Target, a NUDIX hydrolase from the Terrabacteria group: MGIEPWEVLDSKYLHERARVDICRVNGKTIEPVMLEFGTWVTIVAITKNKEVVLVRQYRHGVQKILLELPGGGVHQEETPLEAAKRELLEETGYTSDTFVQTGIVSPNPCNHNNQAVSFLALNAEKISEQNLDDTEEIQVSLKPLEEAVQWIKSGELLQSLHVSAFFFALSYMGFLD

Starting design, a 63-residue minibinder: SLEEKAEKLIDKIKKAAPEDKGKGKMSPELAAEIDAVGRELRENGELELAKRVREARRDFFMQ

Predicted structure:
């Protein structure tokens, strides 16, 4: 006997991105809430001065203002790379001539169906002001890359996708085995 | 020898850095060579030499 996919008896949408599946597992019924998203991107952008381009914004899921990396959703008909360049520019005003895709993770495979694609952007430069949606409030800051492990260990950088993006970036750059 | 291979790679990384400073880019070929040599060093117990290769890579990006 091995690990088997659950039997899905029915599915009901509560919202365009949220459904409840009705599943039979070992003779019992469970009703997980499932979330549907497209691909996400996250960018570790590093300036020539070896600082990371970070943002702060309110996250309603935890009802806190968090220190985060720039990122967002991939639109229809754009690649993850195109989205990474667009999101970095829109949210921070920074651009780079060098993007490297460094890794992919699931946001939460328990109930999300999508992936987050991590990028490293080297020698990032600010070329414009932010271009935010009416519903966005995002503050940009620069912090030394050498402090990144400290942000992660202290919990100052709380978003797990962004911790993973730092792991990928630091590994690519030779900071990790 | 594996040690000689590693030392030559370290020198290669250091020499590549000056021309790529403004771009921060490492060629895919060099990145693959670093990965392969580093893995071989670790598999053969050459942990300090593997560390030196990794540190040369780090220095390339942080110069």
């Amino acid at each position: 006997m091995g690990i088997e996919p659950w039997e899905v008896l029915d599915s009901k949408y509560l919202h365009e991105r949220a459904r409840v599946d009705i599943c039979r597992v070992n003779g019992k019924t469970i009703e997980p809430v499932m979330l549907e998203f497209g691909t996400w991107v996250t960018i570790v952008a590093i300036t020539k001065n070896k600082e990371v381009v970070l943002v702060r914004q309110y996250r309603h899921g935890v009802q806190k203002i968090l220190l985060e990396l720039p990122g967002g959703g991939v639109h229809q008909e754009e690649t993850p790379l195109e989205a990474a360049k667009r999101e970095l520019l829109e949210e921070t005003g920074y651009t780079s001539d060098t993007f490297v895709q460094t890794g992919i993770v699931s946001p939460n495979p328990c109930n999300h169906n999508n992936q987050a694609v991590s990028f490293l952007a080297l020698n990032a430069e600010k070329i414009s002001e932010q271009n935010l949606d009416d519903t966005e409030e995002i503050q940009v800051s620069l912090k030394p890359l050498e402090e990144a492990v400290q942000w992660i260990k202290s919990g100052e950088l709380l978003q797990s996708l962004h911790v993973s993006a730092f792991f990928f970036a630091l590994s690519y750059m030779g900071f990790l085995d | 020898s594996l040690e000689e291979k590693a030392e030559k790679l370290i020198d290669k990384i250091k020499k590549a850095a000056p021309e790529d400073k403004g771009k921060g880019k490492m060629s895919p070929e060099l990145a693959a060579e670093i990965d392969a040599v580093g893995r071989e060093l670790r598999e053969n117990g050459e942990l300090e030499l593997a560390k030196r290769v990794r540190e040369a890579r780090r220095d390339f990006f942080m110069q």

The site includes the target's helical Y172 and M173, the loop running from G174 to D177, and nearby K50, T98, L122, N123 and L145. The binder meets it with helix 3 and a loop spanning positions 22 to 25. All structures and binding effects here are calculated estimates that only experiments could confirm.

Each mutant is compared with the template, the best design so far, beginning with the starting design. Mutations are always in the binder.

## Mutant 1

Q: What happens with K25E and M62L together?

A: The pair brings a large predicted loss. In the template, binder K25 rests against target T98, and binder M62 fits against target K50, L145 and F175. The mutant has no reliable placement on the target, and either the charge reversal or the branched leucine could be responsible.

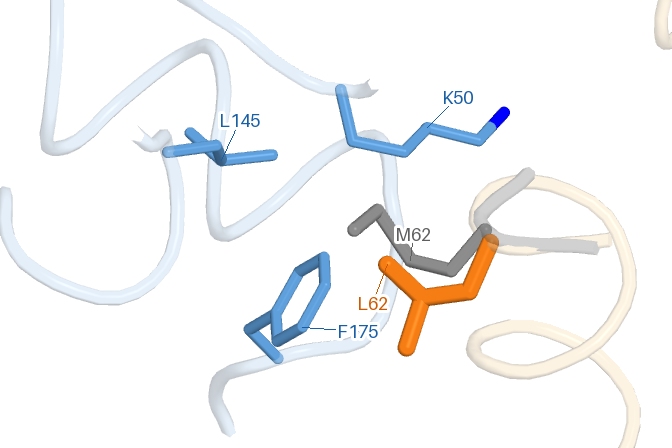
M62L beside target K50, L145 and F175, with the old side chain gray, the new one orange and target residues blue. Each close-up shows one of several predicted models, with close polar atoms joined by dashes; a bond that most other predictions lack is treated as absent in the text.

## Mutant 2

Q: How does M62A fare alone?

A: It ranks far lower, and its binding position becomes uncertain. Methionine's long, flexible side chain reaches from helix 3 to target K50, L145 and F175. Alanine probably leaves that largely nonpolar patch uncovered.

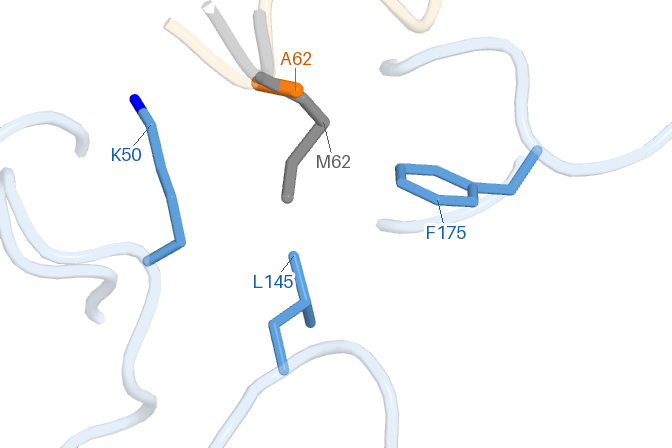
M62A, laid onto the earlier design's pose, with target K50, L145 and F175.

## Mutant 3

Q: What does R57Y do in helix 3?

A: It is expected to hurt badly. Binder R57 hydrogen-bonds to the backbone of target Y172 and lies along M173 and G174. No dependable arrangement emerges with tyrosine, whose rigid ring presumably cannot copy arginine's reach and hydrogen-bonding geometry.

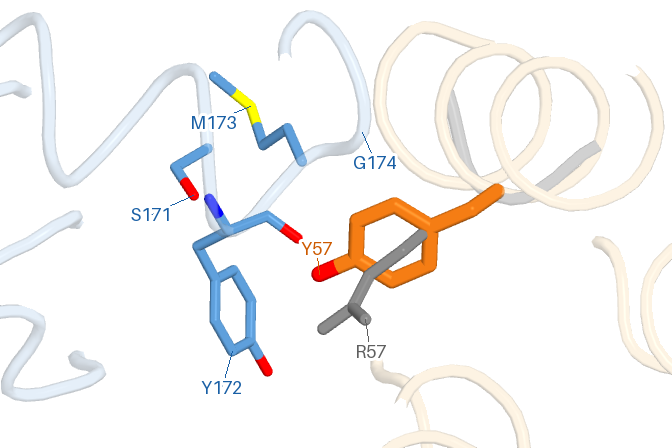
R57Y, laid onto the earlier design's pose, with target S171, Y172, M173 and G174.

## Mutant 4

Q: What follows from combining K23L with R58Q?

A: A large predicted loss follows, with no trustworthy model of the complex. Binder K23 makes backbone hydrogen bonds to target T98 and N123. Binder R58 bonds backbone to backbone with target M173 and touches G174 and F175. Both mutations remove a positive charge, but their effects cannot be separated.

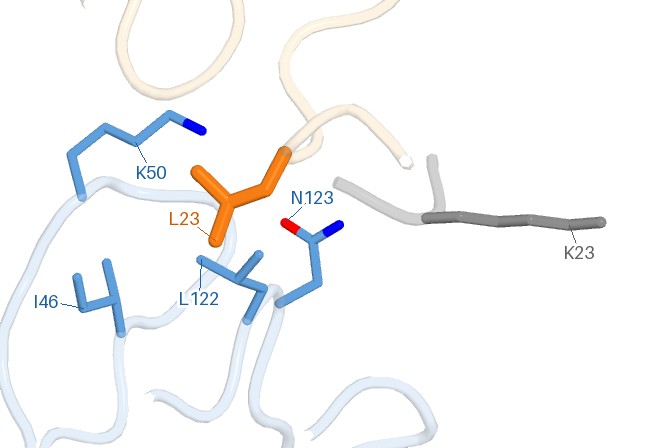
K23L, laid onto the earlier design's pose, with target I46, K50, L122 and N123.

## Mutant 5

Q: Where do G24S and R54K leave the design?

A: It ranks lower, and its placement is unsure. Binder G24 only grazes target L122 and N123, whereas binder R54 contacts target G174 and forms a salt bridge with D177. Lysine keeps the charge but lacks arginine's broad guanidinium tip. That may matter, though serine could also contribute.

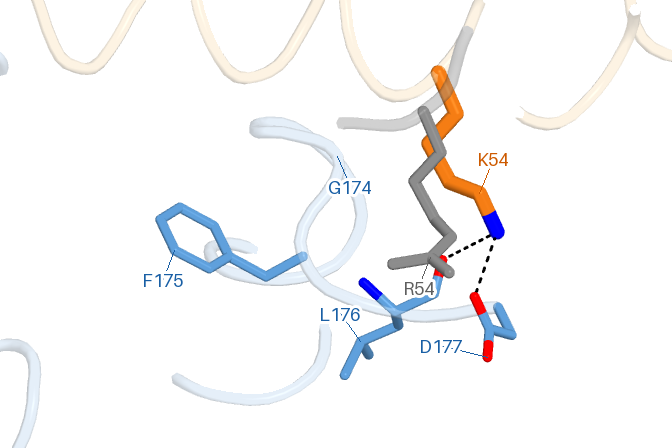
R54K with target G174, F175, L176 and D177.

## Mutant 6

Q: What is the effect of R54I?

A: The predicted loss is large, and the binder finds no convincing position. Isoleucine is short and uncharged, so it cannot replace the salt bridge to target D177, a likely reason for the drop.

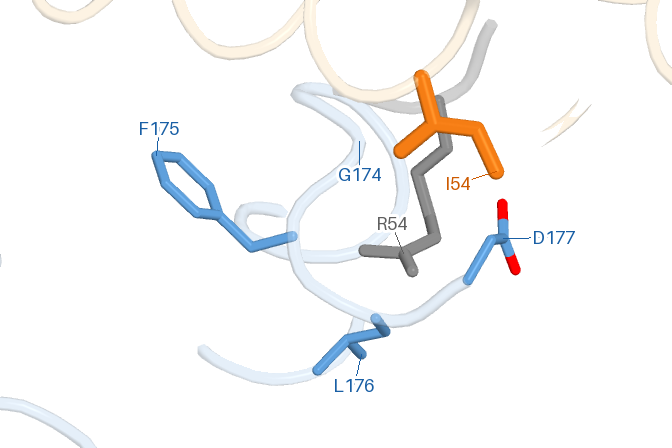
R54I with target G174, F175, L176 and D177.

## Mutant 7

Q: How do K23N and M62A perform together?

A: They rank far lower, leaving the complex poorly defined. M62A alone already causes a large drop, probably by uncovering target L145 and F175. Asparagine at binder position 23, where the backbone bonds to target T98 and N123, offers no rescue, and its own effect is unknown.

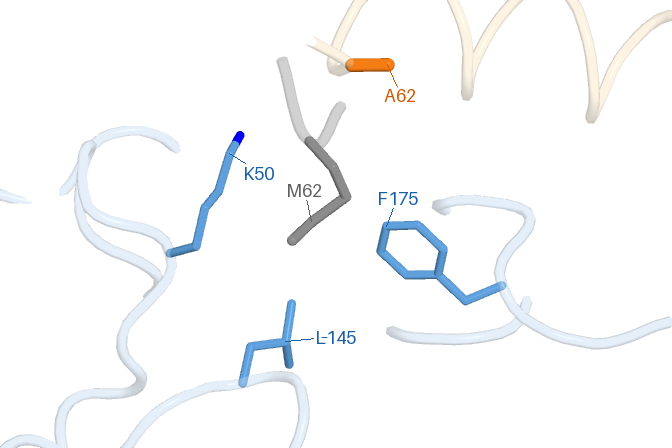
M62A with target K50, L145 and F175.

## Mutant 8

Q: What comes of R58Y with M62Y?

A: The combination is expected to hurt greatly, and no reliable binding mode appears. Binder R58 and M62 sit a helical turn apart, and both touch target F175. Two rigid rings may crowd a surface that flexible side chains can follow.

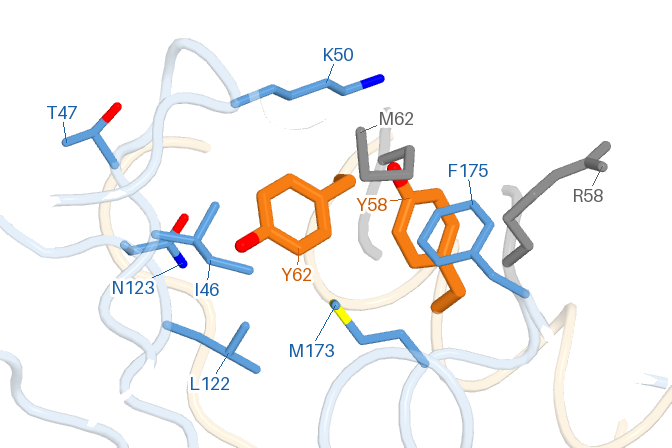
M62Y and R58Y with target residues including K50, M173 and F175.

## Mutant 9

Q: How does the design respond to K21Q and A31V?

A: It ranks higher and becomes the template, carrying both mutations forward. Binder loop position 21 has no lasting target contact before or after. In helix 2, A31 has none either, but V31 reaches target Y172. Added nonpolar contact with that ring is a plausible explanation, although neither mutation is tested alone.

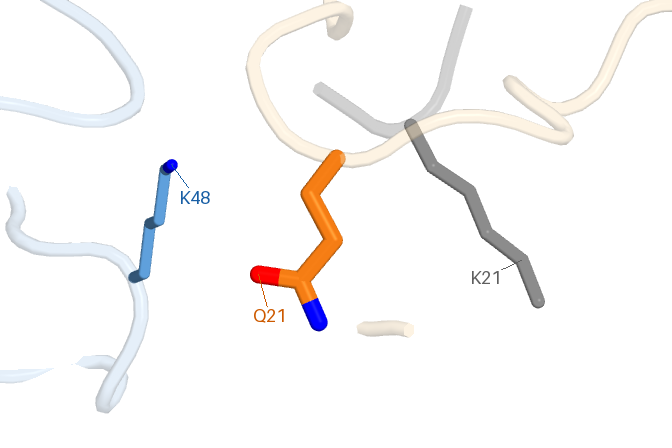
K21Q near target K48, with the old binder laid onto the new pose.

## Mutant 10

Q: What do G22D and M62V bring?

A: They bring a large predicted loss and an uncertain docking position. In this template, binder G22 just brushes target K48 and N123, and aspartate may restrict the loop. Valine at 62 may be too short to span target K50, L145 and F175, as alanine seems to be.

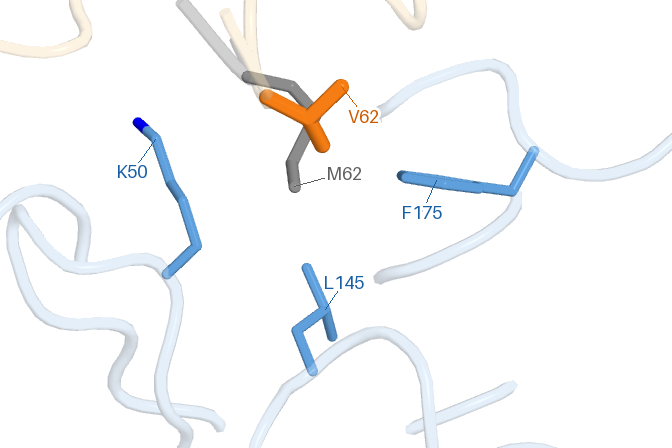
M62V with target K50, L145 and F175.

## Mutant 11

Q: What happens when F61I accompanies Q63E?

A: The mutant ranks lower. Binder I61 still touches target L122, Y172 and M173 but loses F61's backbone hydrogen bond to K50, and E63 gives up Q63's faint contact with K50.

Binder M62 picks up a backbone bond to target K50 and a contact with M173, but leaves L145. Binder R57 loses its contact with target M173, and R58 its backbone bond there. Together these changes suggest that helix 3 sits differently.

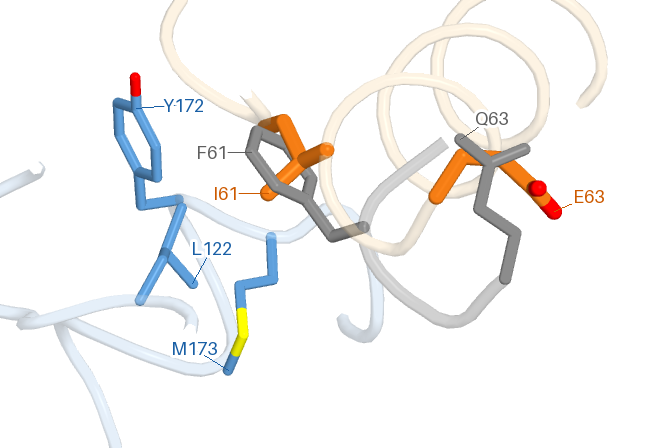
F61I and Q63E with target L122, Y172 and M173.

## Mutant 12

Q: What about K15E and P18E in helix 1?

A: They give a predicted gain, and both join the template. Neither position holds a steady target contact before or after, so the contacts do not explain the result. Replacing proline might steady the helix, or the added negative charge might matter.

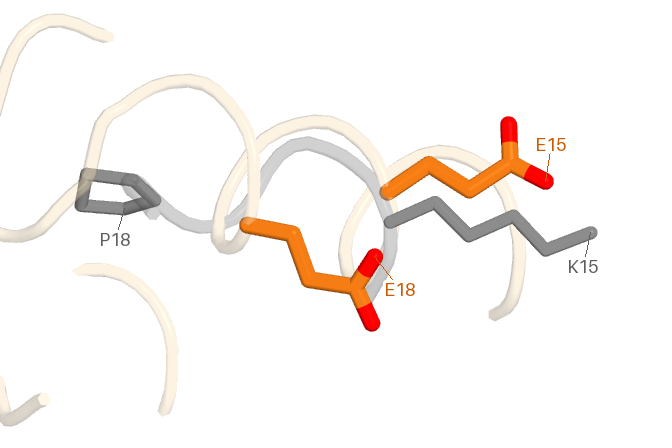
K15E and P18E, with no target residue close enough to draw.

## Mutant 13

Q: How does G24T fare alongside R58Y?

A: The pair ranks far lower and cannot be placed with confidence. Binder G24 now skims target T98 and L122, while R58 bonds to M173 and lies against G174 and F175. R58Y also appears in mutant 8, which casts suspicion on tyrosine without isolating it.

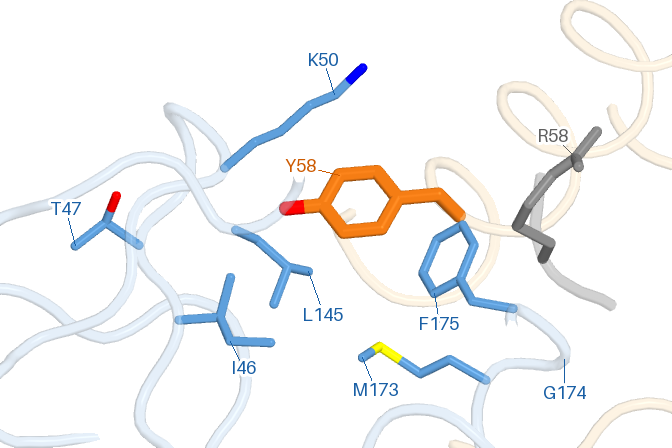
R58Y with target residues including M173, G174 and F175.

## Mutant 14

Q: What does G24L do on its own?

A: It is expected to help, and enters the template. Where glycine makes only glancing contact, leucine settles against target L122 and N123. Binder G22 also regains a backbone hydrogen bond to target N123. Leucine probably covers exposed nonpolar surface and helps seat the loop.

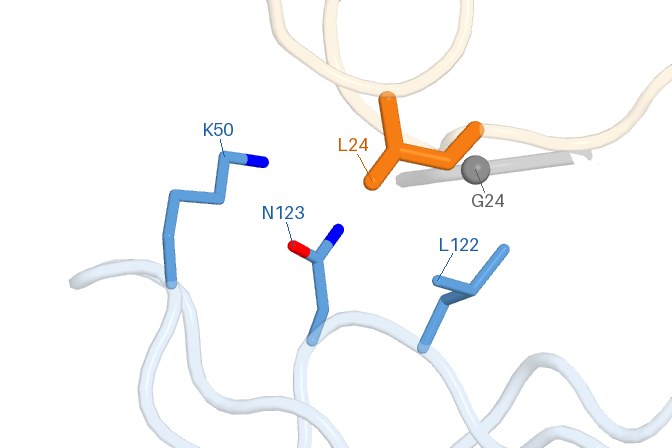
G24L with target K50, L122 and N123.

## Mutant 15

Q: What results from L24A with V31L?

A: The result is a predicted loss. Binder A24 keeps contact with target L122 but loses N123, while L31 touches target Y172 just as valine does. The shorter side chain at 24 is the more visible cause, though V31L may share responsibility.

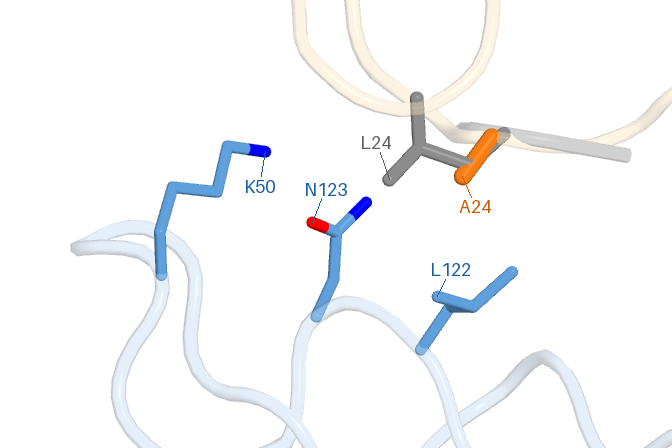
L24A with target K50, L122 and N123.

## Mutant 16

Q: How does F61V compare with the template?

A: It ranks far lower. Valine retains target L122 and M173 but loses Y172 and the backbone hydrogen bond to K50. Binder K25 also loses its bond to the target's D97 backbone, R54 its contact with L176, and R57 its contact with G174. The large ring seems to position much of the interface.

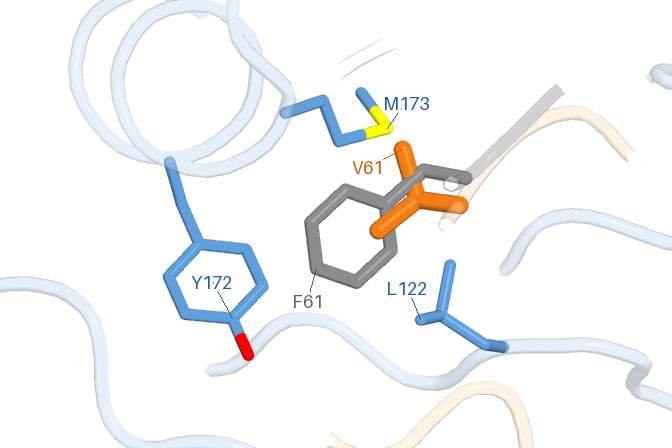
F61V with target L122, Y172 and M173.

## Mutant 17

Q: What is the outcome of K25L plus R54F?

A: These mutations are expected to hurt substantially. Binder L25 still touches target T98 but cannot make lysine's hydrogen bond to the D97 backbone. Binder F54 touches target D177 without a salt bridge and loses G174 and L176.

Binder R58 gains a bond to the target's G174 backbone, while R57 stops nestling against Y172. The lost polar interactions probably outweigh the new one.

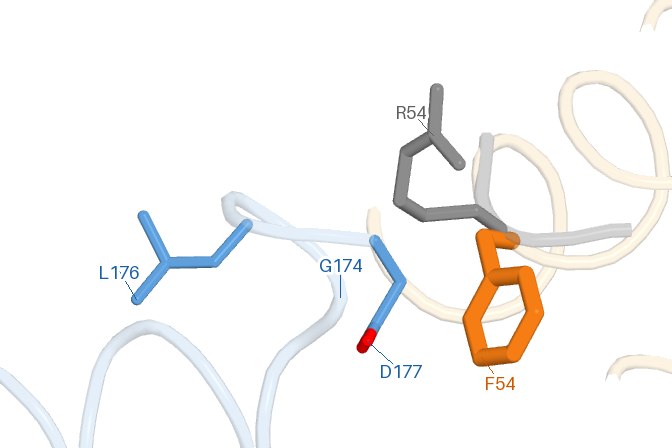
R54F with target G174, L176 and D177.

## Mutant 18

Q: Where does L24V rank?

A: It ranks lower. Valine keeps target N123 but no longer reaches L122. Binder K23 loses its backbone bond to target T98, and K25 its bond to the D97 backbone. A shorter side chain that branches near the backbone may shift the loop.

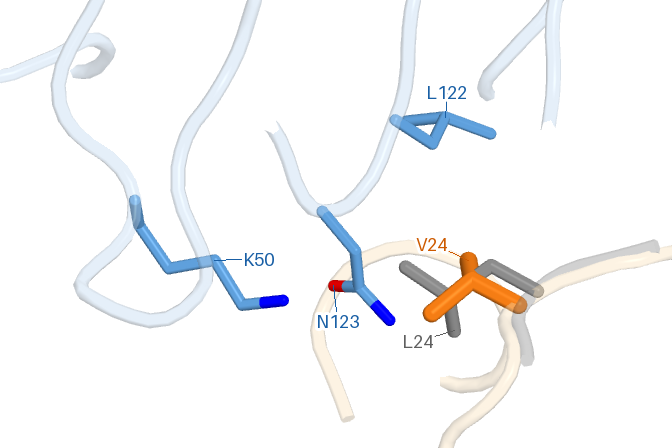
L24V with target K50, L122 and N123.

## Mutant 19

Q: What do G22D and F61L do together?

A: They produce a large predicted loss, with no credible placement. In the template, binder G22 makes a backbone bond to target N123, and F61 bonds to K50 and fits among L122, Y172 and M173. Losing the ring is a plausible cause, as with valine and isoleucine, but G22D may also contribute.

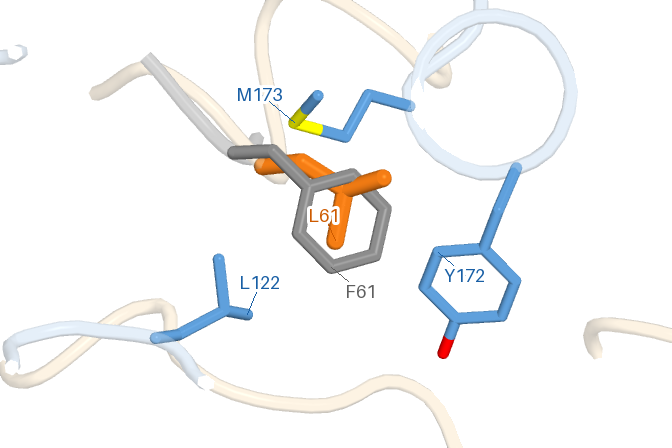
F61L with target L122, Y172 and M173.

## The final design

Mutant 14 is the best overall. It carries K15E, P18E, K21Q, G24L and A31V, ranks far higher than the start, and has a confidently predicted interface.

Final sequence: SLEEKAEKLIDKIKEAAEEDQGKLKMSPELVAEIDAVGRELRENGELELAKRVREARRDFFMQ

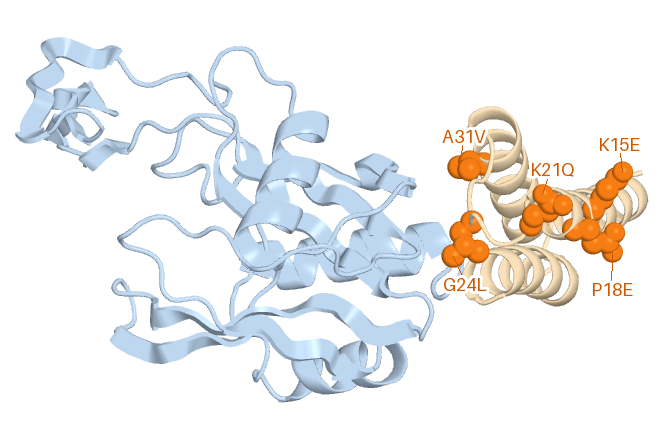
The final complex, with the target pale blue, the binder pale orange and side chains that differ from the start as orange spheres.

## What this target wants

The predictions favor a binder whose helix 3 combines long charged side chains with large nonpolar ones. They favor arginine at 54 to pair with target D177, and at 57 to bond to the Y172 backbone. Phenylalanine suits 61, against target L122, Y172 and M173, and methionine suits 62, against K50, L145 and F175. Single mutations support all four choices.

In the binder's loop, they favor leucine at 24, long enough to touch both target L122 and N123. Valine at 31 adds contact with target Y172, though its benefit is not isolated. Binder G22, K23, K25 and R58 supply hydrogen bonds and appear worth keeping, but are only ever changed in pairs.

The predictions argue against shrinking binder positions 24, 61 or 62, removing the charge at 54, or putting tyrosine at 57. With less certainty, they also disfavor aspartate at 22 and tyrosine at 58 or 62.